# Minibinder design against a Bacteroidota ester cyclase

Target ester cyclase, possibly one domain of the protein: MRKLMLFSFVILSVAYMSCNSAEGGMSTTAKKNLEVNTAIMKAYESGDFSKMGDYIAADAVDHGGEKGDIKGLENIVAEMKRYKEMVKDAKVEVVKEMVDDEYVMVWSKTSGTLTMDGMGMKAGDKTNMTGVDVAKFKDGKAVEHWIFMDVAEMNKMMQAMMPSTNSIPGDTILKMPKQ

Starting minibinder: MKTKLDKDEIAGKVIKAMLALDGVDFDELTDEHKEFIAKESSASGDPQLISFDAVDEVIEDVKERRRR

In silico complex, binder last:
Amino acid sequence: MRKLMLFSFVILSVAYMSCNSAEGGMSTTAKKNLEVNTAIMKAYESGDFSKMGDYIAADAVDHGGEKGDIKGLENIVAEMKRYKEMVKDAKVEVVKEMVDDEYVMVWSKTSGTLTMDGMGMKAGDKTNMTGVDVAKFKDGKAVEHWIFMDVAEMNKMMQAMMPSTNSIPGDTILKMPKQ
Amino acid sequence: MKTKLDKDEIAGKVIKAMLALDGVDFDELTDEHKEFIAKESSASGDPQLISFDAVDEVIEDVKERRRR
């Protein structure tokens, strides 16, 4: 049990006087937000995006886009589908959930297998990332999303994408993608 | 500017929740603690990164100070 148990022990003395049953827990709103967020995560994992409109607001914004905000349900779902194509057998292992009437925060480990070569990685390589997803809720639907990744894991991944030696003979022309 | 501030606010909520899981109140943090987490998290310039190691170090320092 956590060290807050000693602090909670003092508060428990006050609760006895109030005749409060010790059913302290999430509000009905927070429970619903968590259920909806879990449904989003399960839909992503299974690849069944058909009910995302029940979980995500039509005008929702995802701030986790590589190239900036992803605006609107259709674009968010399209981006989820793109990630599913890049990584097969994706699994989300929840480390912790932190929930209130406005936010669901999920600390998780995401794993999967790459389906394509790129960036010094190969199809079949395993991926593992730790992060915290934050979704803001309104009226039982997600309206905003952020993701925060661990600095150390991101640095390790960026180092793996760089060649260990930079000795490339001759002229090599790298062409950047157009927008 | 506003986009960066919005992300900093939400990152702060994440850090506060992480601290609370280990029984550390955000108000127990010194300015030095907060600066350390911010510096370690923003070293790449990406507001979507948090240094989990820096948060853990601060948690341990708070707990050590309590034991004095």

The binder's first helix lies across target strands bearing M98, Y103, W107, V132, W146 and F148. Binder residues 48–52 follow the target segment around M149–V151, making backbone hydrogen bonds. All structures and binding effects here are computed, and none has been tested experimentally.

Substitutions are always in the binder. Each trial is compared with the template, the best design up to that point.

## 1. K13R and A20M

Scoring K13R with A20M suggests poorer binding. Arginine keeps lysine's contact with target Y103, while position 20 makes no lasting contact as either residue. The binder shifts, and its Q48 gains a hydrogen bond to the target I147 backbone, but these contacts do not explain the loss. Neither substitution is kept.

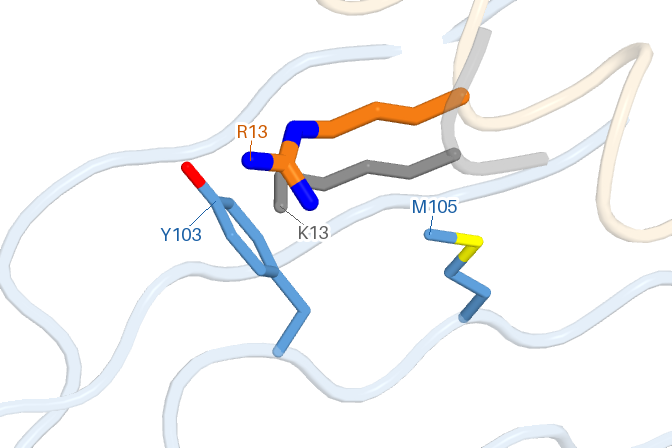
K13R beside target Y103 and M105, with the old side chain gray, the new one orange and target residues blue. Only one of the repeated predictions is pictured each time, with dashes for its possible hydrogen bonds; only those that persist from model to model count as bonds in the text.

## 2. A20I and D22E

Introduced together, A20I and D22E are a large predicted setback. Neither position engages the target before or after, and binder A17 even gains target M105, so the cause is unclear. The template stands.

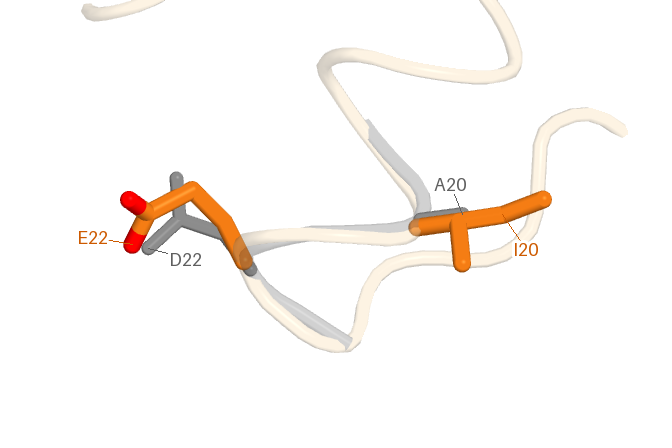
A20I and D22E, with no target residue near enough to draw.

## 3. A11I and D22K

Carrying A11I and D22K, the modeled complex appears about as stable as the template. Isoleucine meets target F148 just as alanine does, and position 22 stays out of contact despite its reversed charge. Neither is adopted.

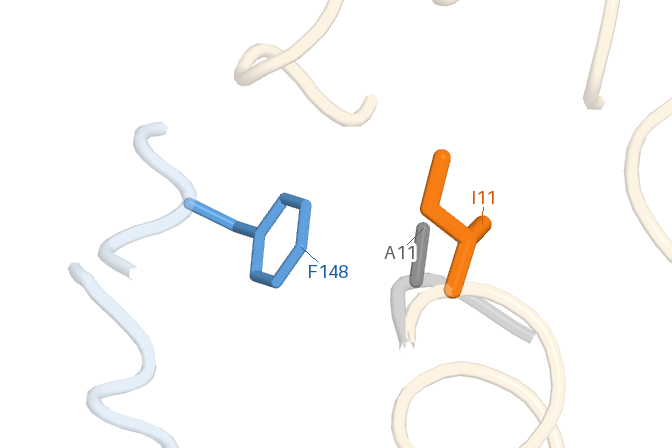
A11I beside target F148.

## 4. A17L

Scoring A17L suggests better binding. In the template, alanine touches only target M98, whereas leucine also reaches K96, E97, M105 and W107. The longer hydrophobic side chain probably fills space against the strands that a methyl group leaves empty. Binder Q48 also gains target W146 and a hydrogen bond to the I147 backbone. A17L enters the template.

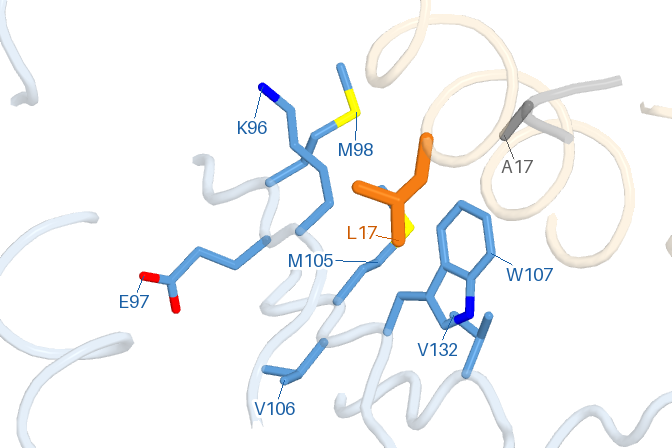
A17L among target K96, E97, M98, M105 and W107.

## 5. V14T

Introduced into this binder, V14T is a large setback for predicted binding. Threonine has nearly valine's shape and retains its target neighbors, V132 and F148. The likely cost is burying a hydroxyl against nonpolar groups that offer it no hydrogen-bond partner. Valine stays.

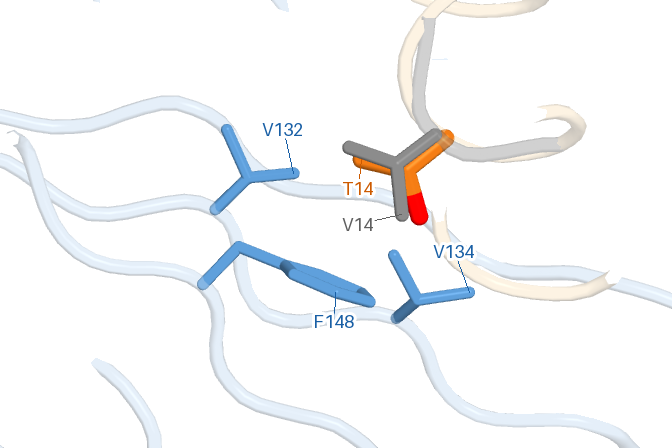
V14T near target V132, V134 and F148.

## 6. V14T and Q48L

Carrying V14T and Q48L, the modeled complex appears less stable than the template. Threonine again meets target V132 and F148. Leucine preserves glutamine's contacts with target W146, F148 and M149, but cannot hydrogen-bond to the H63 and I147 backbones. The drop is smaller than with V14T alone, so those lost bonds cannot be assumed costly. Both are discarded.

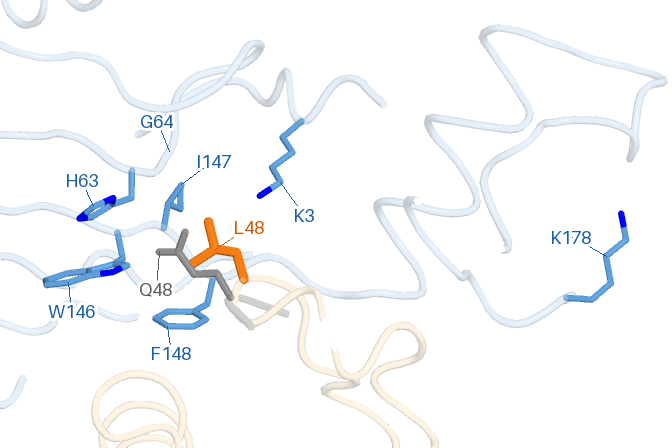
Q48L near target H63, W146, I147 and F148.

## 7. I10P and L21H

Scoring I10P with L21H suggests improved binding. Proline, in the first helix, keeps target W146 and F148 but gives up Y103 and V134. Histidine retains leucine's target neighbors V95, K96 and W107. Proline's ring may suit the aromatic surface, and histidine a partly polar one, but their contributions cannot be separated. Both join the template.

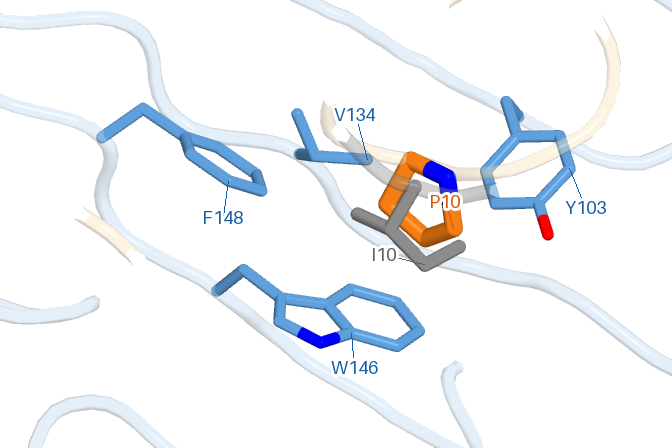
I10P near target Y103, V134, W146 and F148.

## 8. P47L and F52L

Together, P47L and F52L are a predicted setback. Loop position 47 only grazes the target in either form. At 52, in the third helix, leucine trades target M149 for T130 while keeping the backbone hydrogen bond to D150, and the binder shifts. Losing the aromatic ring may loosen the fit, though either substitution could be responsible. Neither is retained.

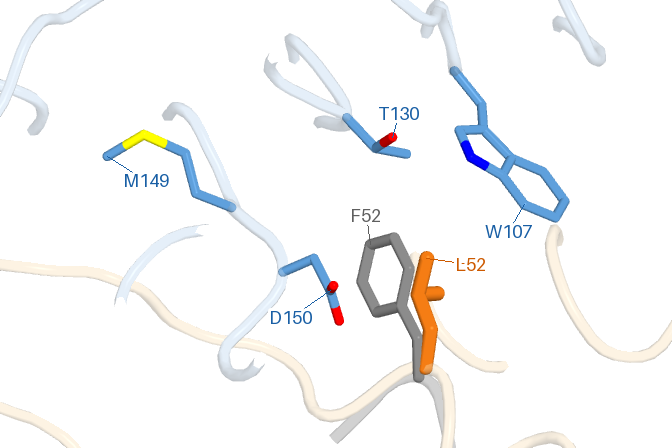
F52L near target W107, T130, M149 and D150.

## 9. A11Q

Carrying A11Q, the modeled complex appears as stable as the template. Glutamine contacts target F148, as alanine and isoleucine do. This tolerance suggests that position 11 sits at the rim, where longer side chains can turn toward solvent. Alanine remains.

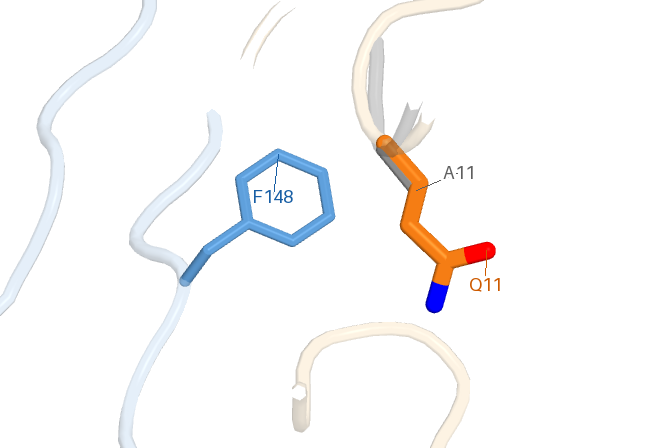
A11Q beside target F148.

## 10. L17V and E40S

Scoring L17V with E40S suggests essentially unchanged binding. Valine preserves leucine's current contacts with target K96, E97, M98 and M105, so a smaller branched hydrophobe may suffice. Position 40, in the second helix, brushes target V151 before and L174 after. Binder K16 and A20 gain target M98, and binder F36 gains target L174, which could mask a cost. The template is unchanged.

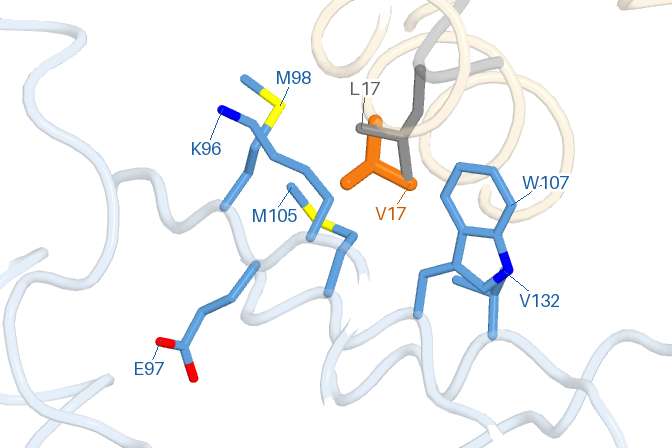
L17V among target K96, E97, M98 and M105.

## 11. I50N

Introduced alone, I50N is a predicted setback. Asparagine maintains the loop's backbone hydrogen bonds to target M149 and V151, but sets a polar amide against F148, probably a poorer match than isoleucine. Nearby binder Q48 also loses target F148 and its bond to the I147 backbone. Isoleucine stays.

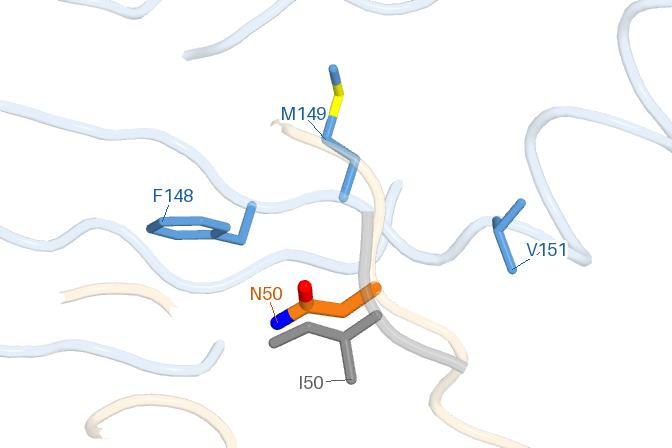
I50N beside target F148, M149 and V151.

## 12. H21I and P47N

Carrying H21I and P47N, the modeled complex appears less stable than the template. Isoleucine keeps target K96 and W107 but loses V95, while asparagine, like proline, only skims target F148. Shorter reach at 21 or a more flexible loop could explain the decline. Both are dropped.

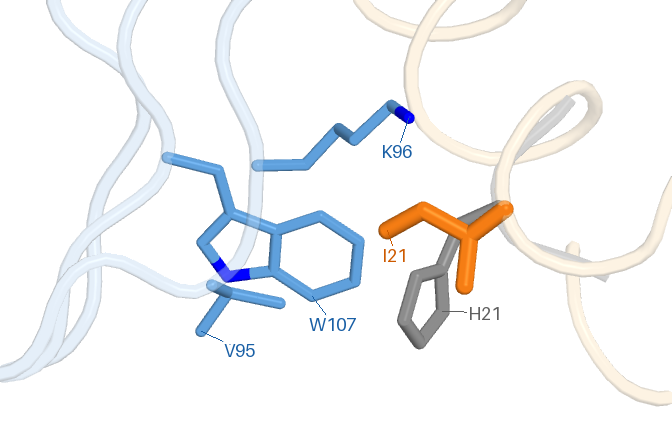
H21I near target V95, K96 and W107.

## 13. L17F and F52H

Scoring L17F with F52H suggests weaker binding. Phenylalanine adds target W107 and V132 to leucine's contacts, while histidine exchanges target M149 for W107 and keeps D150. Crowding at 17 or added polarity at 52 may outweigh the wider contact. Neither goes forward.

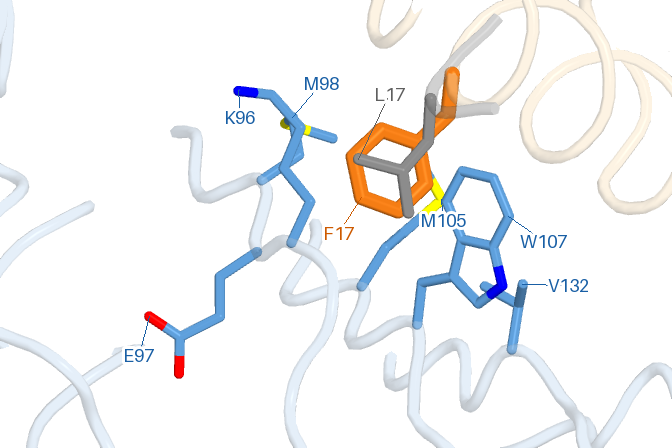
L17F among target K96, M98, M105, W107 and V132.

## 14. P10L

On its own, P10L is a setback for predicted binding. Leucine keeps target W146 and F148 and adds Y103, but binder A11 loses target F148 and binder Q48 loses its hold on target H63. Compact, rigid proline may seat the neighboring residues better, and it stays.

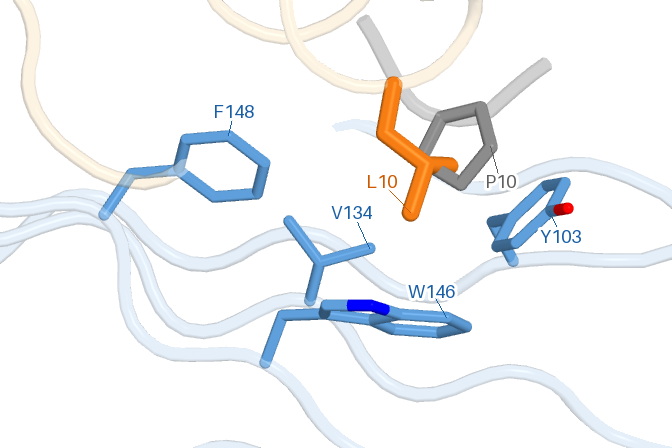
P10L near target Y103, W146 and F148.

## 15. H21Y and F52D

Carrying H21Y and F52D, the modeled complex appears less stable than the template. Tyrosine retains histidine's contacts with target V95, K96 and W107. Aspartate keeps the backbone hydrogen bond to target D150, but loses M149 and brings a like charge close to D150. Repulsion is plausible, although tyrosine may also contribute. Both are set aside.

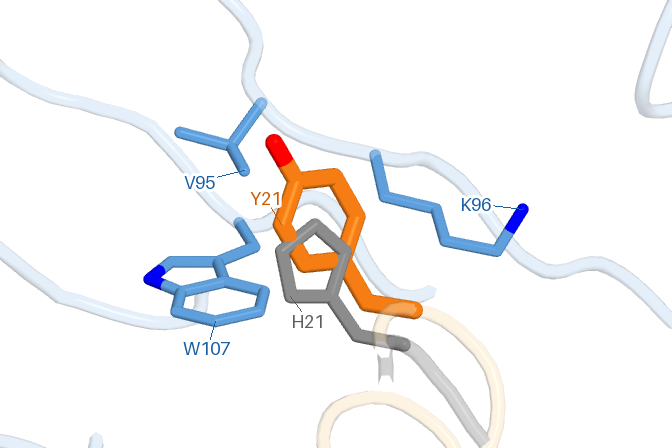
H21Y near target V95, K96 and W107.

## 16. F36W and S44T

Scoring F36W with S44T suggests stronger binding. In the second helix, F36 has no persistent target contact, whereas tryptophan meets L174, K175 and M176 in the target's C-terminal tail. Binder H33 and D61 also gain target M176. Loop position 44 stays out of contact. The broad indole plausibly gives the tail a surface to rest on, though it is not tested alone. Both are kept.

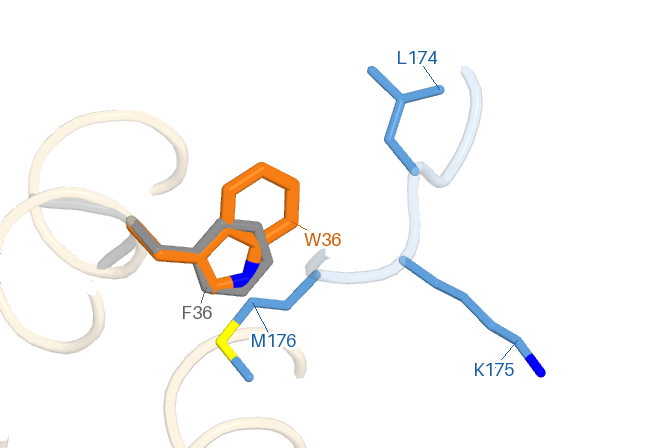
F36W beside target L174, K175 and M176.

## The best design and what the target favors

The best design combines I10P, A17L, L21H, F36W and S44T, and is predicted to bind far better than the start: MKTKLDKDEPAGKVIKLMLAHDGVDFDELTDEHKEWIAKESSATGDPQLISFDAVDEVIEDVKERRRR

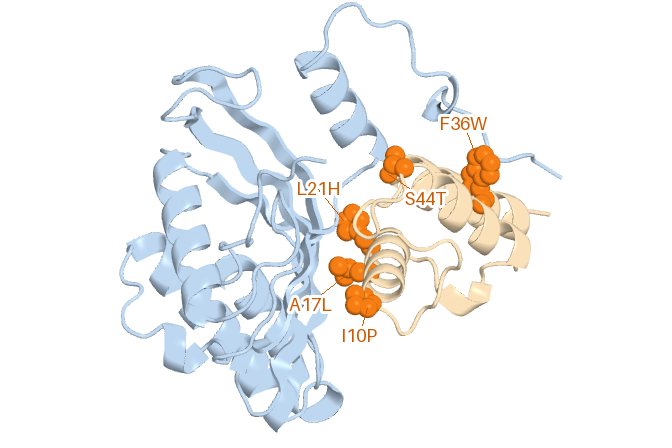
The final complex, with the target pale blue, the binder pale orange and side chains that differ from the start as orange spheres.

Its interface is modeled with confidence. It includes a salt bridge from binder E64 to target K178 and a hydrogen bond from binder R68 to the target Q179 backbone, neither probed directly.

The predictions favor nonpolar side chains at binder positions 14 and 50 around target F148, a medium hydrophobe at 17 against target K96 and M105, and proline over leucine at 10 beside target W146. Binder residues 48–50 pair with the target backbone at M149 and V151, while position 11 tolerates variety. Paired substitutions give more tentative support to histidine at 21, tryptophan at 36 against the target's tail, and phenylalanine at 52.

The models argue most clearly against polar groups at 14 and 50. With less certainty, they also disfavor extra bulk at 20 and a negative charge at 52 beside target D150.